# Substitutions in an antibody Fv against an acyl carrier protein

The target was an acyl carrier protein from Planctomycetota: MVLDQVRACMAKALKLDPSAVGSVNLNTTAADLPGWTSVTHLALVLELETAFKIRFDNDEIVSLGSVEAIMEALSRKGITQ

The starting Fv, with heavy (H:) and light (L:) chains each numbered sequentially, was: VH: EVQLVESGGGLVQPGGSLRLSCAASGFDILGYDMHWVRQAPGKGLEWVGLISPYSGEAIYDPKFQDRATISADNSKNTAYLQMNSLRAEDTAVYYCARDGLLRIEYWGQGTLVTVSS VL: DIQMTQSPSSLSASVGDRVTITCRASRDISGRLNWYQQKPGKAPKVLIYYTNNLQEGVPSRFSGSGSGTDYTLTISSLQPEDFATYYCLQIFYEPQTFGQGTKVEIK

A model of the two together, with the target as the first chain:
């Protein structure tokens, strides 16, 4: 599942507790997760690029502040489940 | 409404210390990286460092690392900058600022520190 | 540390002029470059972030471009309120580093 891979990237980059990973869903935004800041956002972008073997444009990077936005950006790059 | 208010500036003798406060309102600092930036009179902006209040980790420009401490008290919604061993070149307006995801977005008014004998 | 060099250090221009300010990084910063405006006695404010993203509420006469080590802020038609000092900030490497500033003055 693409969402499960996104959760794994988020857990690593945002340093989420394993118990918090499962509550991440399509409605989760940066405002919902205190550990999701500018520093960790850049780490998250790198984790996603590595995991999915893609590159985000600068315009995309600035818009990836929610799980839904991440999933939509991945879908536009042909990554679907 | 987002507001940041710095305090603790003033006149300090060489070799002294400063301890600046940045009181935040309209948001919870726990969710944001908080920056300190300074500007000497008539000079440009200089990044001092930041704190991630969620983790408690701070990142510094190496030129300040031996004598600066950036911290946060989440219960007071306040960030702090402590600098020791002050010199004349540390005379500056010190700003605190909130990171708005990938940019320093909201700035306080700044507080002037003057280091003079 | 990454050195950020702005050019020019200052310029004089008239209302209506097209103004271009450049910022060069000592290493590739992959587009992670922000632009700030500062008026005397005021805190800076962000204009452009991540090379070319316009901050909410900033007029469309401001634009950014660039890649790698070379970045540009453009004001397409200078207005009276645009006379200020402009700074770039790279956020790719730690420590974050500002350029030295470009003062835009009325001719």
């Amino acid at each position: 599942m693409v969402l499960d891979q996104v959760r794994a990237c988020m857990a690593k980059a945002l340093k989420l507790d394993p118990s918090a990973v499962g509550s991440v869903n399509l409605n989760t935004t940066a405002a919902d997760l205190p550990g999701w800041t500018s520093v960790t956002h850049l780490a998250l972008v790198l984790e996603l690029e590595t995991a999915f073997k893609i590159r985000f444009d600068n315009d995309e990077i600035v818009s990836l502040g929610s799980v839904e936005a991440i999933m939509e950006a991945l879908s536009r790059k042909g990554i679907t489940q | 409404e987002v507001q940041l208010v710095e305090s603790g500036g003033g006149l300090v003798q060489p070799g002294g210390s400063l301890r600046l406060s940045c009181a935040a309102s309209g948001f919870d600092i726990l969710g944001y990286d908080m920056h300190w930036v300074r500007q000497a009179p008539g000079k440009g902006l200089e990044w001092v460092g930041l704190i991630s209040p969620y983790s408690g980790e701070a990142i510094y420009d190496p030129k300040f690392q031996d004598r600066a401490t950036i911290s946060a008290d989440n219960s007071k919604n306040t960030a702090y900058l402590q600098m020791n061993s002050l010199r004349a070149e540390d005379t500056a307006v010190y700003y605190c600022a909130r990171d708005g995801l990938l940019r320093i977005e909201y700035w306080g008014q700044g507080t002037l520190v003057t280091v003079s004998s | 540390d990454i050195q950020m060099t702005q050019s020019p250090s200052s310029l004089s221009a008239s209302v209506g002029d097209r103004v271009t300010i450049t910022c060069r990084a000592s290493r590739d910063i992959s587009g992670r470059l922000n632009w700030y405006q500062q008026k005397p006695g005021k805190a800076p404010k962000v204009l452009i972030y991540y090379t070319n993203n316009l901050q909410e509420g900033v007029p469309s006469r401001f634009s950014g471009s660039g890649s790698g080590t070379d970045y540009t802020l453009t004001i397409s038609s200078l207005q009276p309120e645009d006379f200020a000092t402009y700074y770039c900030l790279q956020i790719f490497y730690e420590p974050q580093t500002f350029g030295q500033g470009t003062k835009v003055e009325i001719k």

All structures and binding outcomes described here were computed, and none was measured.

## Design 1: L:S30D

The substitution L:S30D in CDR-L1 left predicted affinity about the same. Serine and aspartate both only grazed target N58, so the added negative charge apparently had little to interact with. The starting Fv remained the template, the design on which further substitutions were made.

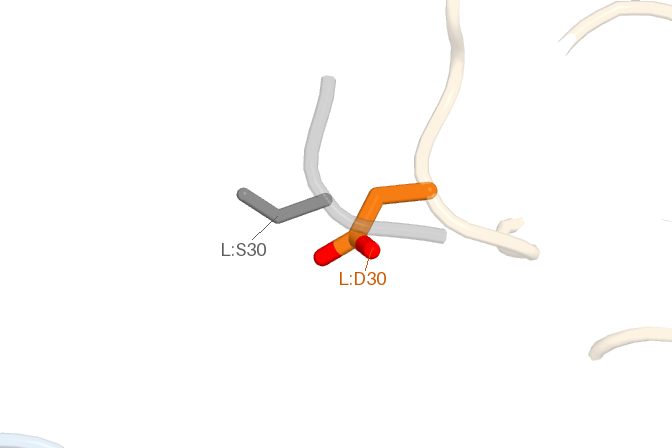
L:S30D is shown with the old side chain gray and the new one orange, while target residues, blue in other close-ups, are too distant to appear. Only one of the repeated predictions is pictured each time, with dashes for its possible hydrogen bonds; the text follows the consensus of the predictions, so the two can differ.

## Design 2: H:L102F and L:N53H

With H:L102F in CDR-H3 and L:N53H in CDR-L2, the Fv was predicted to bind worse, and the template was kept. H:L102 had rested against target S38, H41, L42 and V62, with a backbone hydrogen bond to S38, while L:N53 had touched target V62. The variant could not be placed reliably, leaving its contacts and each substitution's share of the loss unknown.

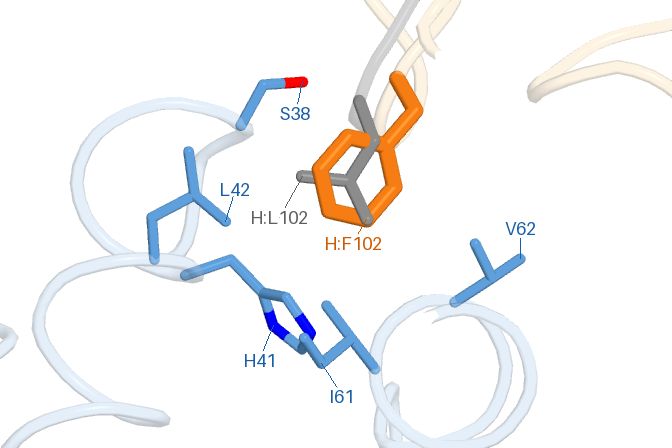
H:L102F is shown among target S38, H41, L42, I61 and V62.

## Design 3: H:S52T and H:E57D

Two CDR-H2 substitutions, H:S52T and H:E57D, sent computed binding sharply up and gave a new template. Neither original residue had touched the target consistently. H:T52 now brushed target T37 and V39, and H:D57 just reached target K15.

The clearer change was at H:D33, which gained a hydrogen bond to the backbone of target S38 and packing against V39. Meanwhile H:L101, L:R32 and L:Y50 lost packing against target T37, L42 and I61, respectively. The extra methyl group and shorter acid may have helped indirectly by reseating the heavy chain, but their effects were not separated.

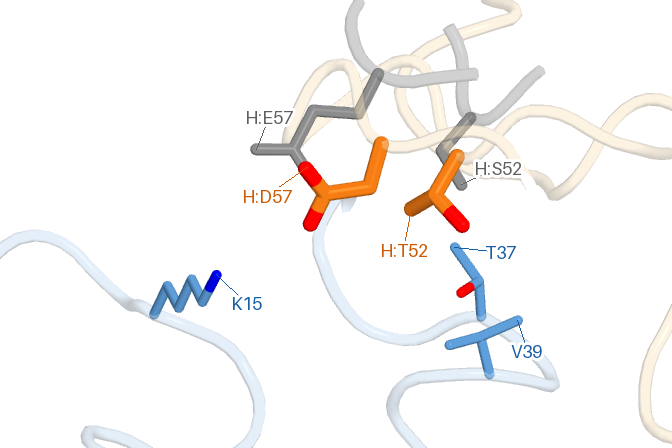
H:S52T and H:E57D appear with target K15, T37 and V39.

## Design 4: H:G31L and H:L102S

Combining H:G31L in CDR-H1 with H:L102S gave much lower predicted affinity, so neither was retained. H:G31 had lain lightly against target P34, W36 and T37, while H:L102 had covered target H41, L42, I61 and V62. No dependable binding mode emerged. A small polar serine would plausibly cover that largely hydrophobic patch poorly, although the bulk added at H:31 could also have hurt.

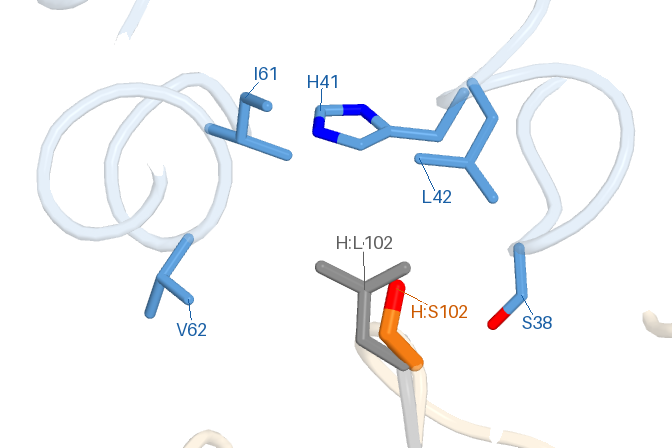
H:L102S is laid onto the template's pose beside target S38, H41, L42, I61 and V62.

## Design 5: H:L30R and L:N53H

The design carrying H:L30R in CDR-H1 and L:N53H outperformed the template in silico and replaced it. L:N53 had only skimmed target V62, whereas L:H53 packed against V62 and D59 and hydrogen-bonded to D59. An imidazole offers both a flat face and a hydrogen-bond donor, which may suit a valine beside an acid. H:R30 extended leucine's faint contact with target P34 to G35 and T37, so it too may have contributed.

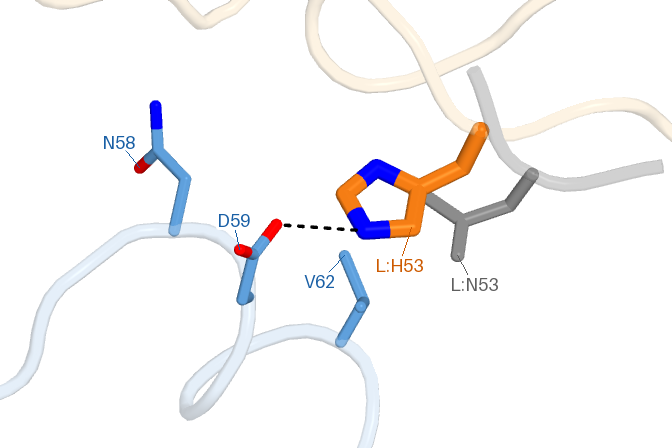
L:N53H is drawn with target N58, D59 and V62.

## Design 6: H:G31T

H:G31T alone raised predicted affinity, and this design became the template. Glycine had scarcely reached target P34, W36 and T37, but threonine sat against A31, L33 and P34, probably filling space that glycine left empty. H:R30, H:D33 and H:L101 also gained packing against target P34, T37 and A30, respectively. The improvement came despite the loss of a salt bridge between H:D57 and target K15.

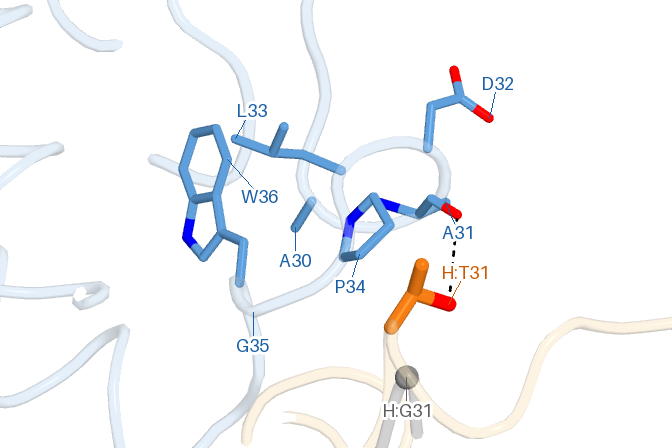
H:G31T is shown along the target stretch from A30 to W36.

## Design 7: H:Y54P

Computed binding went down with H:Y54P in CDR-H2, and the template kept its tyrosine. The aromatic ring had spanned target P34 and G35, whereas proline reached only G35. The backbone hydrogen bond from H:L101 to target S38 also disappeared. Proline probably offered too little surface for this target loop, and it may have constrained the CDR as well.

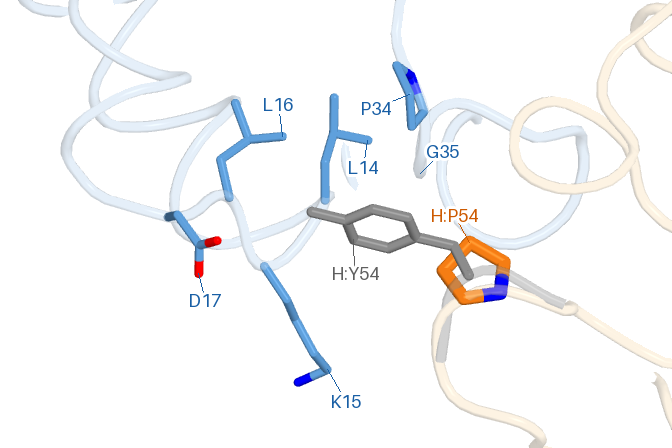
H:Y54P appears with target P34, G35 and L14 through D17.

## Design 8: H:Y54F and H:D99G

Pairing H:Y54F with H:D99G in CDR-H3 produced a design that greatly underperformed in silico and was dropped. H:Y54 had covered target P34 and G35, and H:D99 had hydrogen-bonded to target S38. The new complex was too uncertain for contacts to be assigned. Because phenylalanine retains the ring while glycine removes the whole acidic side chain, H:D99G seemed the likelier cause, though it was not tested alone.

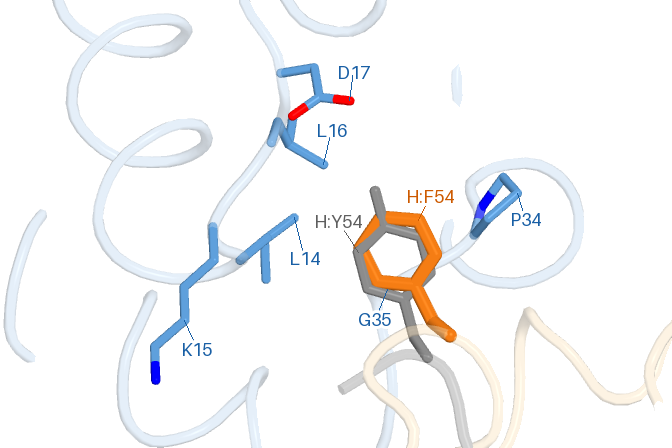
H:Y54F is shown near target P34, G35 and L14 through D17.

## Design 9: H:R30K and H:D57I

After H:R30K and H:D57I, predicted affinity was far lower, and the template stood. Lysine preserved the backbone-to-backbone hydrogen bond with target G35 but lost arginine's packing against P34. Isoleucine gave up aspartate's slight contact with target K15, along with the complementary charge. H:L101 also lost its hydrogen bond to target S38. Either substitution could have driven the decline.

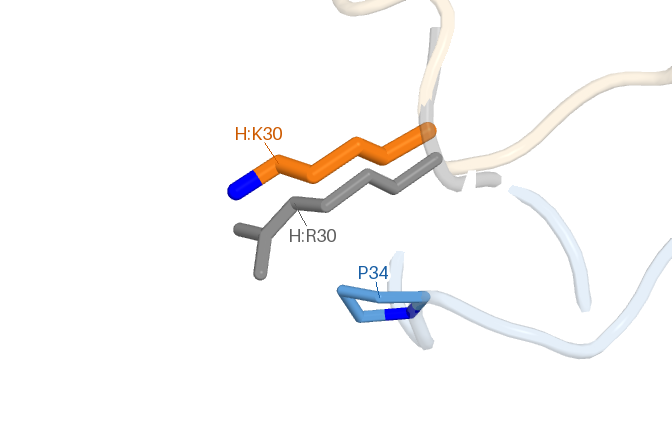
H:R30K is drawn beside target P34.

## Design 10: H:L102F and L:R32H

H:L102F together with L:R32H in CDR-L1 was predicted to bind much worse and was not carried forward. Phenylalanine kept the backbone bond to target S38 and packing against H41, I61 and V62, but no longer packed against S38 or L42. L:H32 grazed only target L42, where arginine had also reached N58 and I61.

Elsewhere, H:D33 and H:L101 lost hydrogen bonds to target S38, and H:R30 lost packing against target P34. Such scattered losses suggested a shift across the interface.

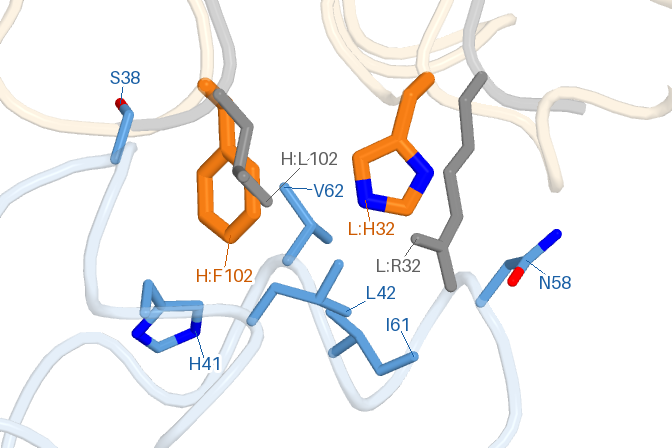
H:L102F and L:R32H appear with target S38, H41, L42, N58, I61 and V62.

## Design 11: H:Y32H

The single CDR-H1 substitution H:Y32H underperformed in silico, leaving the template unchanged. Tyrosine had lightly touched target A31 and T37. Histidine reached only T37, and the bond from H:L101 to target S38 was lost. The larger ring may have supported the neighboring loops despite making little direct contact.

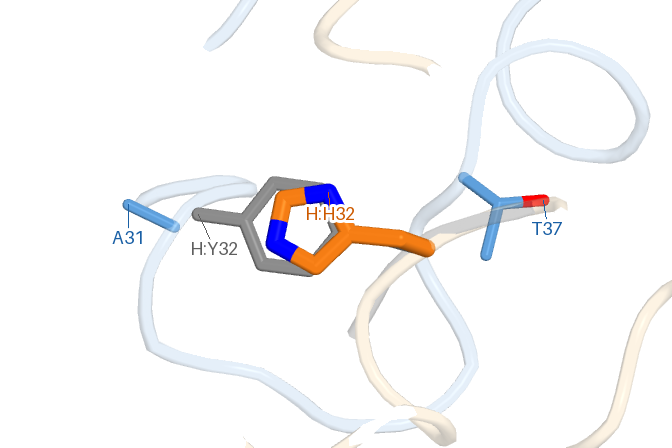
H:Y32H is shown next to target A31 and T37.

## Design 12: H:S55N and H:L102F

With H:S55N in CDR-H2 and H:L102F, computed binding went down steeply, and both were discarded. Neither residue at H:55 made lasting contact with the target. H:F102 retained leucine's contacts except its packing against target S38. H:L101 gained packing against target T37, but L:H53 lost both its hydrogen bond and its packing with target D59.

All three designs containing H:L102F had lower predicted affinity. This suggested that the rigid ring fitted less well than leucine, although another substitution always accompanied it.

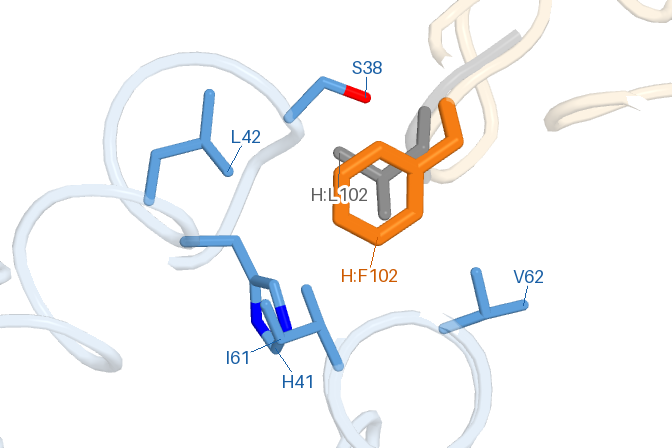
H:L102F is drawn against target S38, H41, L42, I61 and V62.

## Design 13: H:D33V and L:H53Y

Predicted affinity was much lower with H:D33V in CDR-H1 and L:H53Y, so the template was retained. H:D33 had hydrogen-bonded to target T37 and the backbone of S38 and V39, and L:H53 had engaged target D59 and V62. The variant had no trustworthy placement on the target. Valine cannot replace a carboxylate's hydrogen bonds, and tyrosine might have been too large for the histidine site, so both were plausible causes.

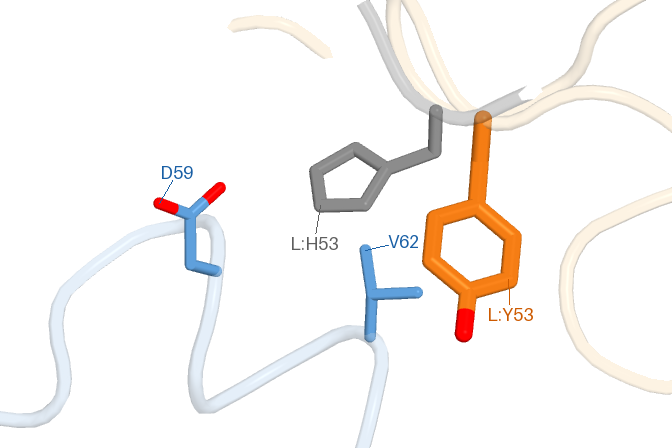
L:H53Y appears beside target D59 and V62.

## Design 14: H:D99E and H:R103K

The CDR-H3 substitutions H:D99E and H:R103K were together predicted to bind far worse and were set aside. Glutamate kept the hydrogen bond to target S38 and added packing there, while lysine, like arginine, only brushed that serine. H:G100 gained a backbone bond to target S38 as H:L101 lost its own, and H:L50 lost packing against target V39. Although both charges were conserved, the new side-chain shapes may have displaced the loop.

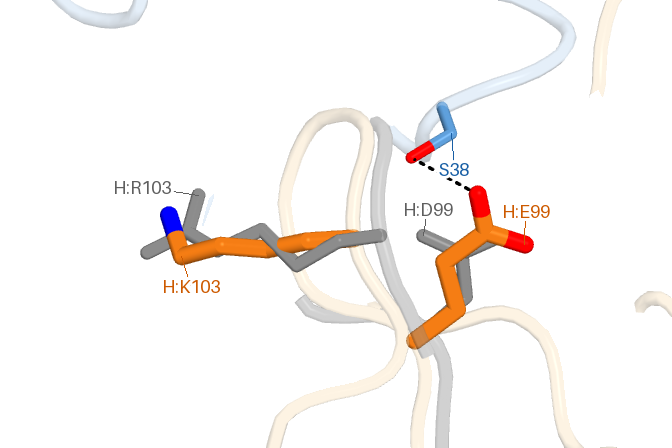
H:D99E and H:R103K are shown with target S38.

## Design 15: H:T52S and H:Y54D

The reversion H:T52S combined with H:Y54D lowered computed binding, and neither was kept. Serine grazed target T37 and V39 as threonine had, and aspartate still lay against target P34 and G35. These direct contacts did not explain the decline, although H:L101 again lost its bond to target S38.

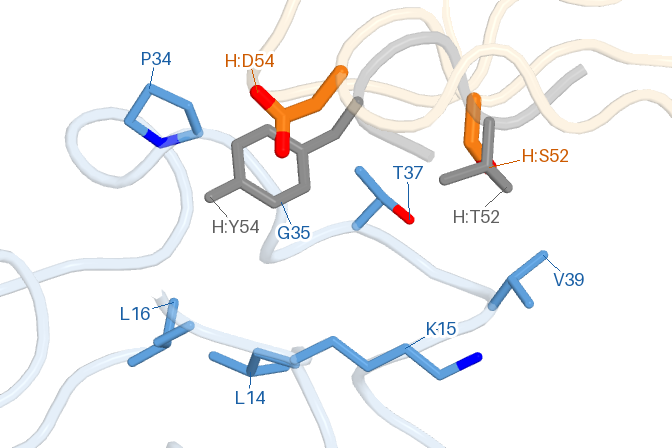
H:Y54D and H:T52S appear with target L14, K15, L16, P34, G35, T37 and V39.

## What the target wanted from a binder

Design 6 was the best overall. It carried H:L30R, H:G31T, H:S52T, H:E57D and L:N53H, had a confidently modelled interface, and was predicted to bind far better than the starting Fv.

Its sequence was: VH: EVQLVESGGGLVQPGGSLRLSCAASGFDIRTYDMHWVRQAPGKGLEWVGLITPYSGDAIYDPKFQDRATISADNSKNTAYLQMNSLRAEDTAVYYCARDGLLRIEYWGQGTLVTVSS VL: DIQMTQSPSSLSASVGDRVTITCRASRDISGRLNWYQQKPGKAPKVLIYYTNHLQEGVPSRFSGSGSGTDYTLTISSLQPEDFATYYCLQIFYEPQTFGQGTKVEIK

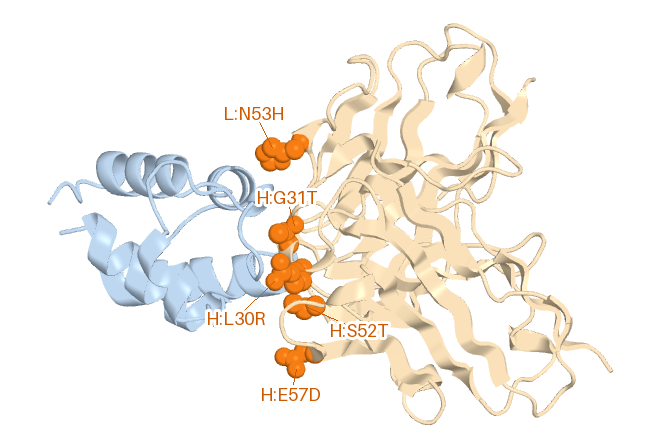
The final complex is shown with the target pale blue, the binder pale orange and the side chains that differ from the start as orange spheres.

The predictions favored a polar center around target T37, S38 and V39, served by short acids at H:33 and H:99 and by the backbones of H:L101 and H:L102. Loss of the bond from H:L101 to target S38 repeatedly accompanied lower predicted affinity. Beside this center, they favored leucine at H:102 against target H41, L42, I61 and V62, and histidine at L:53 against target D59 and V62. L:Y49 and L:Y50 also packed against target V62 but were never varied.

Around target P34, the predictions favored threonine at H:31 and tyrosine at H:54, along with the neighboring tyrosine at H:32, each supported by a single substitution. Arginine at H:30, threonine at H:52 and aspartate at H:57 were supported only by paired changes.

The predictions disfavored proline at H:54 and histidine at H:32. They also disfavored the paired designs that put phenylalanine or serine at H:102 or replaced either central aspartate, even when its charge was preserved.